Designing a nanobody against FabG

The target is a portion of FabG, the 3-oxoacyl-[acyl-carrier-protein] reductase of bacterial fatty acid synthesis. The site spans two lysine-rich helices, a neighbouring strand and adjoining loops. Every structure here, and every statement about binding, comes from computation rather than measurement.

The target sequence: MEKQLDGYVAIVTGSTKGIGKAIAKDFAMKGADVVVIGTNKERAEKVVKELEQLGSKSFYKILDVSDFDAVHQAMDKVLQKMGKIDILVNNAGITKDNLLMKMSE

The starting nanobody: QVQLQESGGGLVQAGGSLRLSCAASGSILSITAADWDRQAPGKQRELVATINSAGRTNYADSVKGRFTISRDNAKNTVYLQMNSLKPEDTAVYYCNAVIKRPGGARQEYWGQGTQVTVSS

Predicted structure:
């Protein structure tokens, strides 16, 4: 029986602590590969290690979500490395227009 | 500490070939995904080739059929085979890889770049 999100790729912004971390772990438990976005390397690394223990092919990016060029570049690199993006949780408040532009490509 | 180093660049005549290498130094378990980008003088950096975490490859239209990306995890190296080179392929080539380290999380790394110059 496949997990609900098996084969899905998700990005969760603000996912190194709090609600974002909880969402990232829930997605990984459901079978998703989750990309962790945050500003603190040590917390991000710890979260990704937890997701890997749940079977997720996760990695992290350290990213200031107010920097729109950095957001665009990060989304491009996630698409390149993971092959797709199925779910975006905008917990840190990245504008939707930047994300839609990358997804339409 | 992990570092990526590109090599294999240089001067080559149009129609020639080069193989670029991107070697990961340090303690690593695997390279899980990788890209090659390039940047010509005065131009924006552009994607050239990718090998994603599922092992699928994709190429920029301008290099399809001429360039091949590959990965050798036994050697901790990503390659870009460049055939039928054209002057417009002149650029600094950069590798970018997601690497799993022993006891560490998967993390993204960047190389410093290697110059490729194609003369007519």
């Amino acid at each position: 029986m496949e997990k609900q999100l098996d084969g899905y790729v998700a990005i969760v912004t603000g996912s190194t602590k709090g609600i974002g971390k909880a969402i990232a772990k829930d997605f990984a438990m459901k079978g998703a590969d989750v990309v962790v976005i945050g500003t603190n390397k040590e917390r991000a690394e710890k979260v990704v290690k937890e997701l890997e223990q749940l079977g997720s092919k996760s990695f992290y990016k350290i990213l200031d979500v107010s920097d729109f060029d950095a957001v665009h570049q990060a989304m491009d690199k996630v698409l390149q490395k993971m092959g797709k993006i199925d779910i975006l949780v905008n917990n840190a408040g990245i504008t939707k227009d930047n994300l839609l532009m990358k997804m339409s490509e | 500490q992990v570092q990526l180093q590109e090599s294999g660049g240089g001067l080559v005549q149009a129609g020639g070939s080069l193989r670029l290498s991107c070697a990961a130094s340090g303690s690593i378990l695997s390279i899980t995904a990788a890209d090659w980008d390039r940047q010509a003088p005065g131009k924006q950096r552009e994607l050239v080739a990718t090998i994603n975490s599922a092992g699928r490859t994709n190429y920029a239209d301008s290099v399809k059929g001429r360039f091949t990306i590959s990965r050798d995890n036994a050697k901790n190296t990503v390659y870009l085979q460049m055939n039928s080179l054209k002057p417009e392929d002149t650029a600094v080539y950069y590798c970018n890889a997601v690497i799993k380290r022993p006891g560490g999380a998967r993390q993204e790394y960047w190389g410093q770049g290697t110059q490729v110059t194609v003369s007519s």

Residues are numbered sequentially along each chain, without an antibody numbering scheme. Each round changes the working design, the best one so far, and is compared with it.

What do p.Ser30Thr in CDR1 and p.Ser53Val in CDR2 do together? Predicted binding is improved, and both are kept. Position 30 has no steady contact either way. Val53 retains the backbone hydrogen bond to the target's Lys81 and trades serine's side-chain bond for packing against the target's Met82, a plausible source of the gain. Elsewhere, the binder's Arg101 loses its salt bridge to the target's Glu45.

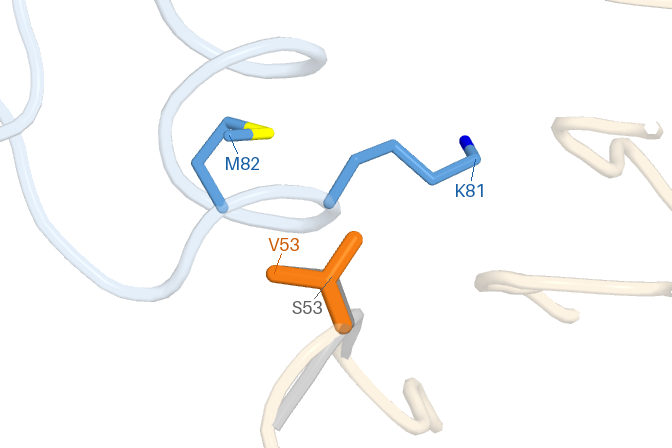
The p.Ser53Val substitution by the target's Lys81 and Met82, with the old side chain gray, the new one orange and target residues blue. Dashes in these pictures mark polar contacts in a single prediction; the text goes by what most predictions agree on, which may be fewer bonds.

How does p.Gly104Glu in CDR3 fare? It is superior by the score and joins the working design. Both residues only graze the target's Lys49 and Glu52, so the effect may be indirect. Nearby, the binder's Arg106 shifts a hydrogen bond from the backbone of the target's Ser56 to that of Ser58.

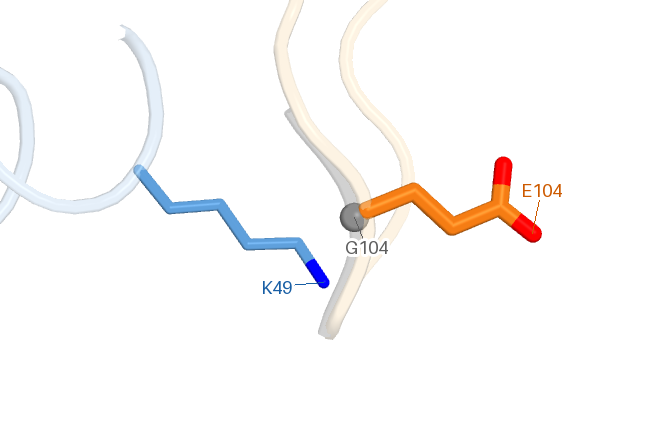
The p.Gly104Glu substitution beside the target's Lys49.

What happens with p.Thr50Arg in CDR2 plus p.Ala105Phe in CDR3? The modelled interface deteriorates sharply, and the pair is dropped. Thr50 had bonded to the backbone of the target's Gln80, while Ala105 lay against its Glu45 and Val48. The variant cannot be placed reliably, and either larger side chain could be crowding the interface.

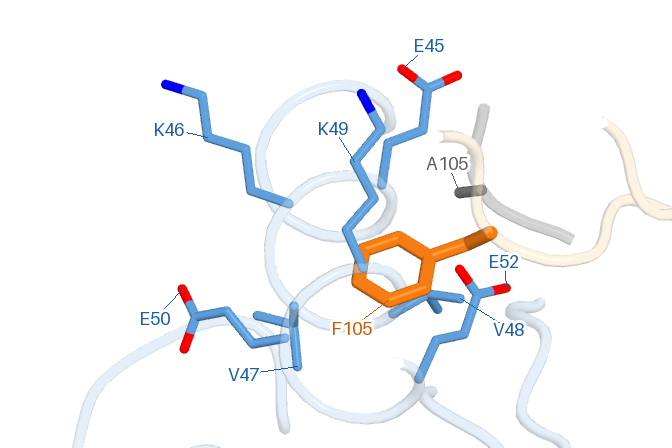
The p.Ala105Phe substitution, overlaid on the working design's pose, near the target's Glu45, Val48 and Lys49.

And p.Gly103Asp with p.Arg106Lys, both in CDR3? This variant is predicted to bind much worse and is set aside. Asp103 keeps glycine's backbone bond to the target's Lys49. Lys106, though still positive, loses arginine's salt bridge to the target's Glu52, its packing on Lys57 and its bond to Ser58. Arginine's longer reach and branched tip probably matter, although the aspartate may share the blame.

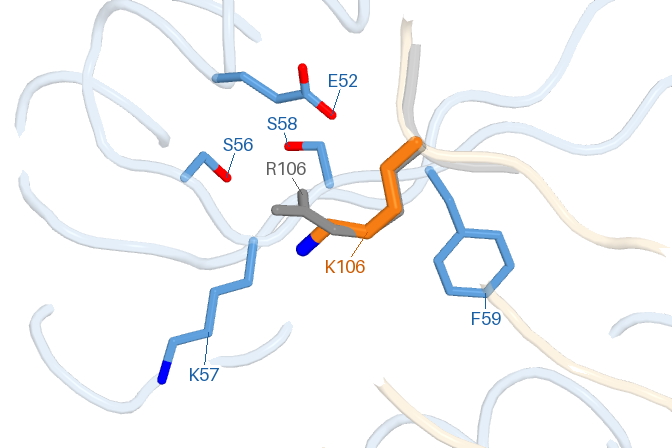
The p.Arg106Lys substitution among the target's Glu52, Lys57, Ser58 and Phe59.

What comes of p.Val98Tyr and p.Lys100Arg in the same loop? Predicted binding is greatly reduced, so neither stays. Val98 had rested on the target's Phe59 and Lys81, and Lys100 had formed a salt bridge with its Glu52. No convincing pose emerges. Tyrosine may be too bulky, but the two effects cannot be separated.

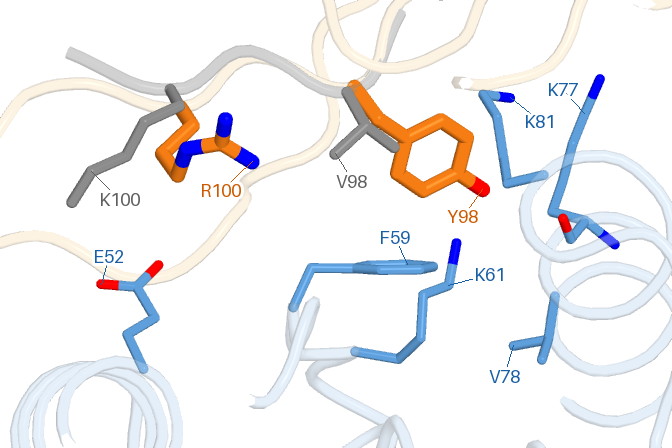
The p.Val98Tyr and p.Lys100Arg substitutions, overlaid on the working design's pose, near the target's Glu52, Phe59 and Lys81.

What does p.Ala105Asp do alone? It is far inferior by the score and is discarded. Alanine's packing on the target's Glu45 and Val48 gives way to an uncertain pose. A carboxylate would sit between a like charge and a nonpolar side chain, which likely explains the loss.

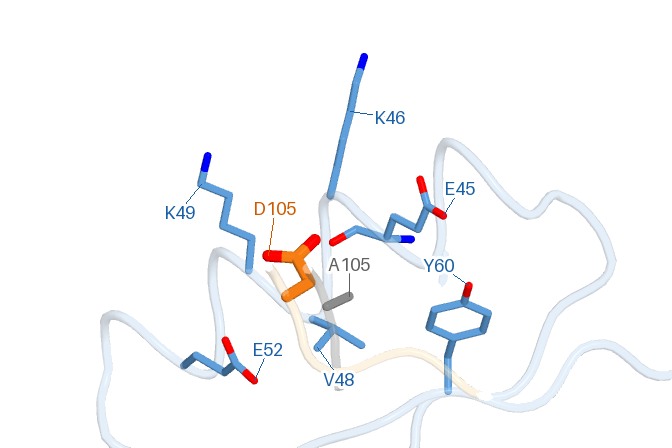
The p.Ala105Asp substitution near the target's Glu45, Val48 and Glu52.

How about p.Thr32Asp in CDR1 with p.Arg101Ala in CDR3? The modelled interface improves, and both carry forward. Thr32 had no steady partner, whereas Asp32 just brushes the target's Lys57. Position 101 has no steady contact before or after, and the binder's Ala105 gains packing on the target's Lys49. Less positive charge may suit this lysine-rich surface, though the contacts explain little.

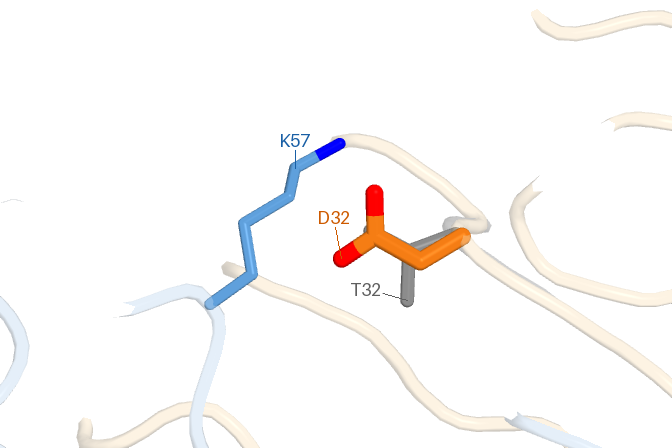
The p.Thr32Asp substitution beside the target's Lys57.

What follows from p.Val53Ile and p.Val98Leu? The pair is predicted to bind better and enters the working design. Ile53 keeps valine's contacts and also reaches the target's Lys57, while Leu98 still lies on the target's Phe59 and Lys81. An extra carbon at each position may fill space more snugly, even as the binder's Asp35 and Asn52 lose packing on that Lys81.

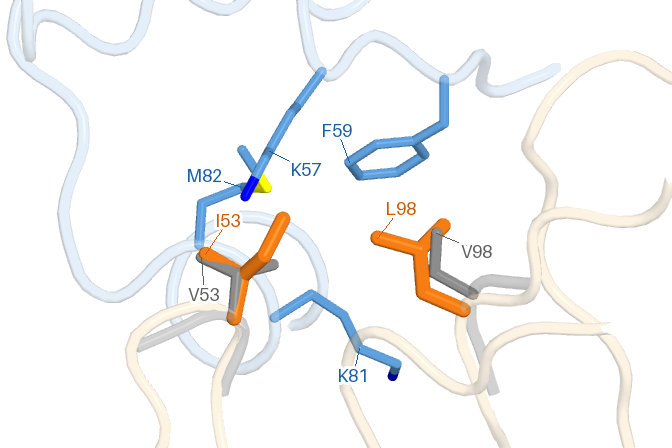
The p.Val53Ile and p.Val98Leu substitutions with the target's Lys57, Phe59, Lys81 and Met82.

Where does p.Ala105Val lead? Predicted binding is essentially unchanged, and alanine stays. Valine touches the same target residues, Glu45, Val48 and Lys49, but the binder's Gly103 and Arg106 lose their bonds to the target's Lys49 and Ser58, respectively. A slightly larger nonpolar group seems tolerated without adding anything.

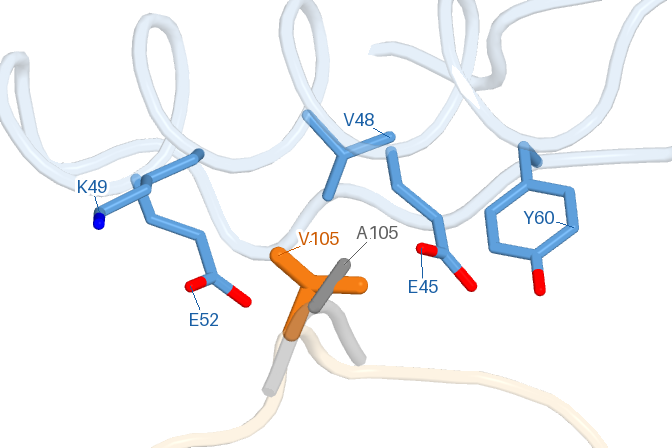
The p.Ala105Val substitution by the target's Glu45, Val48 and Lys49.

What is the effect of p.Ala33Gln in CDR1? The modelled interface deteriorates badly, so the substitution is rejected. Alanine simply packed on the target's Lys81, and glutamine adds hydrogen bonds to that residue and to the backbone of Gln80. However, the binder's Thr50 loses its own bond to that backbone, and Asn52 and Ile53 lose some packing. The longer side chain appears to displace CDR2.

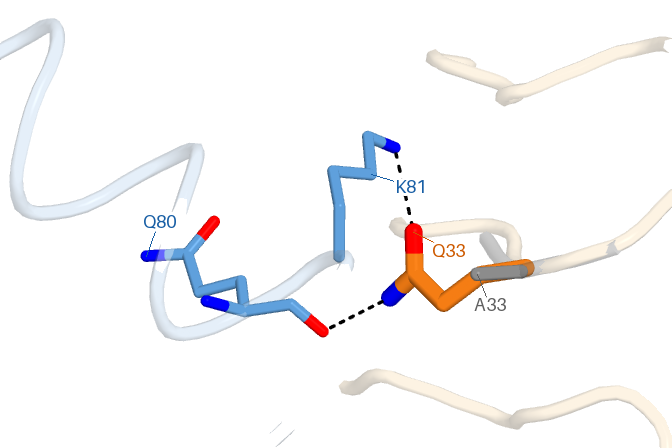
The p.Ala33Gln substitution beside the target's Gln80 and Lys81.

How does p.Thr50Asn compare? It is about level by the score, and threonine remains. Asparagine makes the same hydrogen bond to the backbone of the target's Gln80, suggesting that either compact polar residue can do the job.

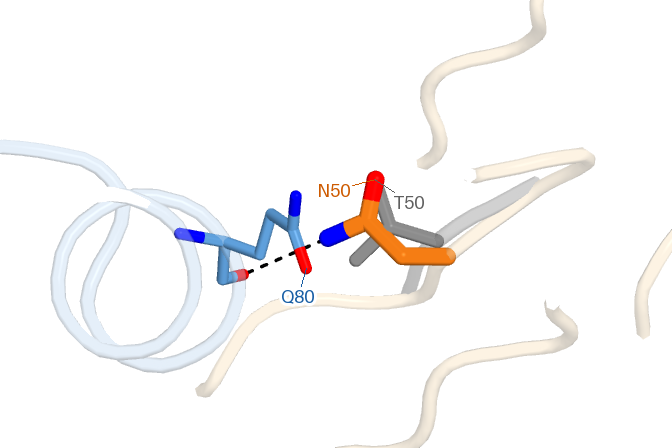
The p.Thr50Asn substitution next to the target's Gln80.

What about p.Ile53Ser together with p.Leu98Val? Predicted binding falls steeply, and neither is adopted. Serine regains its side-chain bond to the backbone of the target's Lys81 but gives up packing on Lys57 and Met82. Val98 keeps leucine's partners. Nonpolar contact at position 53 looks more valuable than the hydrogen bond, though the smaller residue at 98 may also cost something.

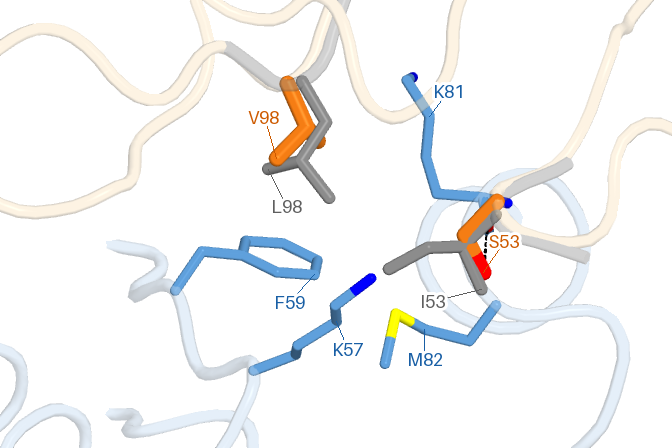
The p.Ile53Ser and p.Leu98Val substitutions with the target's Lys57, Phe59, Lys81 and Met82.

How do p.Leu98Ile and p.Ala105Asn perform? They are markedly inferior by the score and are left behind. Ile98 still meets the target's Phe59 and Lys81. Asn105 gains a bond to the backbone of the target's Glu45 but loses packing on Lys49, and the binder's Gly103 and Arg106 lose hydrogen bonds. A polar group may again be unwelcome at 105, though isoleucine's different branching could contribute.

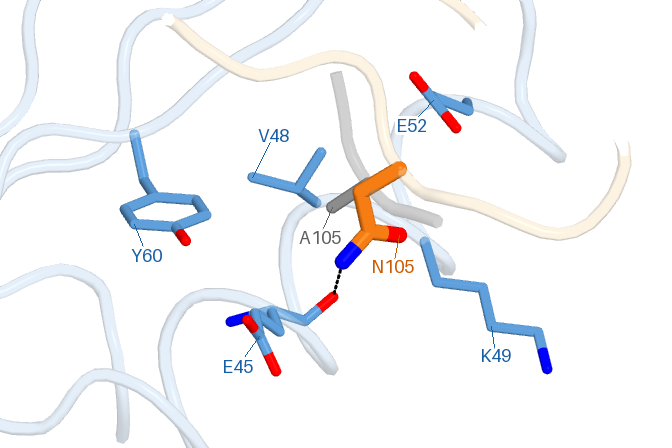
The p.Ala105Asn substitution near the target's Glu45, Val48 and Lys49.

What happens when p.Ile53Val accompanies p.Gln107His in CDR3? The variant is predicted to bind worse, and the working design stands. Valine preserves isoleucine's contacts here. Histidine still packs on the target's Tyr60 but lacks glutamine's hydrogen bond to it, the most visible candidate for the decline.

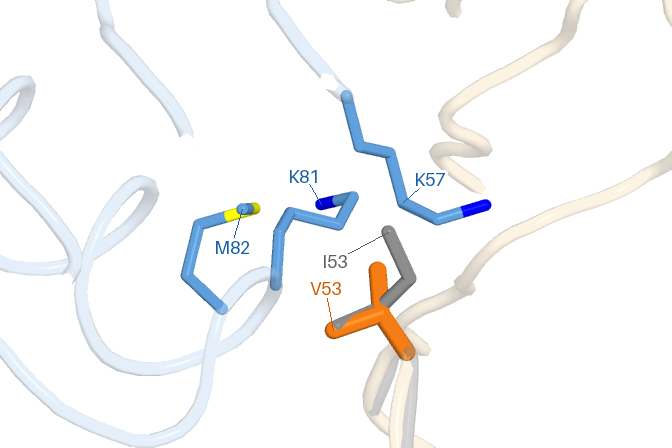
The p.Ile53Val substitution by the target's Lys57, Lys81 and Met82.

And p.Ile53Trp with p.Asn96Ser in CDR3? Predicted binding is reduced, so both are passed over. Tryptophan keeps isoleucine's partners, and serine, like asparagine, bonds to the target's Lys81. The binder's Arg106 and Glu108 lose packing on the target's Lys57 and Lys61, respectively, but the contacts do not reveal which substitution is responsible.

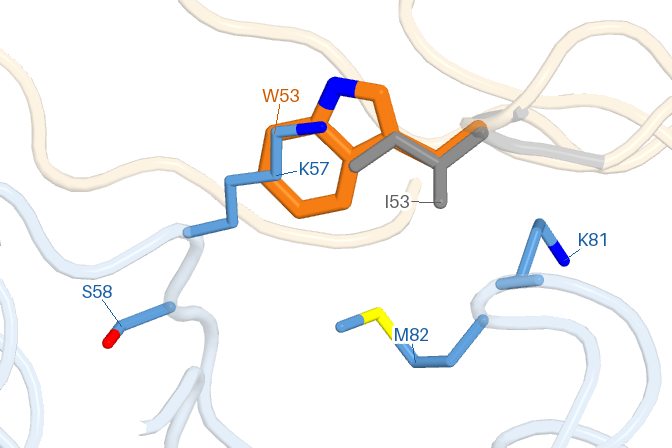
The p.Ile53Trp substitution among the target's Lys57, Ser58, Lys81 and Met82.

What does p.Glu108Lys in CDR3 bring? The modelled interface deteriorates severely, and glutamate is retained. It had packed on the target's Phe59 and formed a salt bridge with its Lys61. With lysine there is no dependable pose, probably because attraction turns into repulsion.

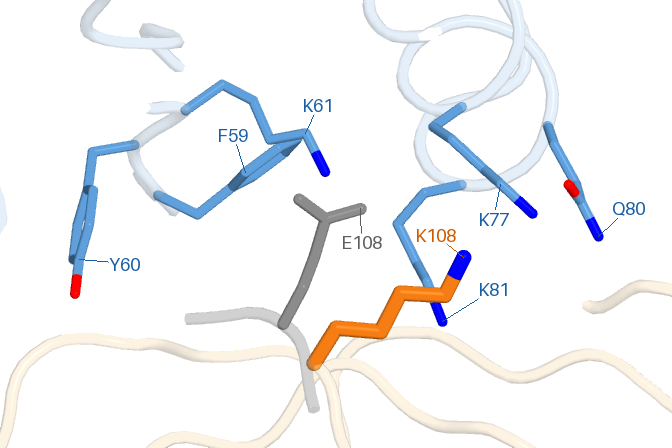
The p.Glu108Lys substitution near the target's Phe59, Lys61 and Lys77.

The best design overall carries p.Ser30Thr, p.Thr32Asp, p.Ser53Ile, p.Val98Leu, p.Arg101Ala and p.Gly104Glu. It is predicted to bind far better than the starting nanobody, with a confidently modelled interface.

Its sequence: QVQLQESGGGLVQAGGSLRLSCAASGSILTIDAADWDRQAPGKQRELVATINIAGRTNYADSVKGRFTISRDNAKNTVYLQMNSLKPEDTAVYYCNALIKAPGEARQEYWGQGTQVTVSS

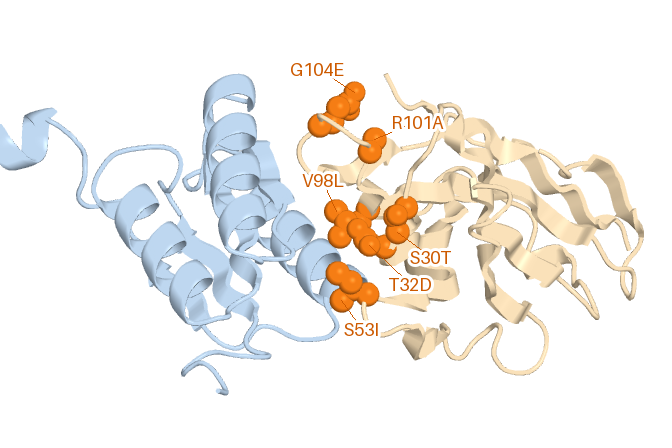
The final complex, with the target pale blue, the binder pale orange and side chains that differ from the start as orange spheres.

The predictions favor a binder that answers this target's charges. Its Glu108 pairs with the target's Lys61, and its Lys100 and Arg106 with the target's Glu52. Its Asp35 and Asp37, never varied here, meet the target's Lys77, with Asp35 also reaching Lys81. Hydrogen bonds complete the polar side: binder Thr50 or Asn50 to target Gln80, binder Asn96 to target Lys81, and binder Gln107 to target Tyr60.

The models also favor medium aliphatic side chains, with the binder's Ile53 on the target's Lys57 and Met82 and its Leu98 on the target's Phe59 and Lys81. Binder position 33 appears to suit a small residue, and 105 a small nonpolar one. The clearest things to avoid are glutamine at 33, aspartate at 105 and lysine at 108. Very bulky residues at 50, 53, 98 or 105 are also suspect, though they appear only in paired substitutions.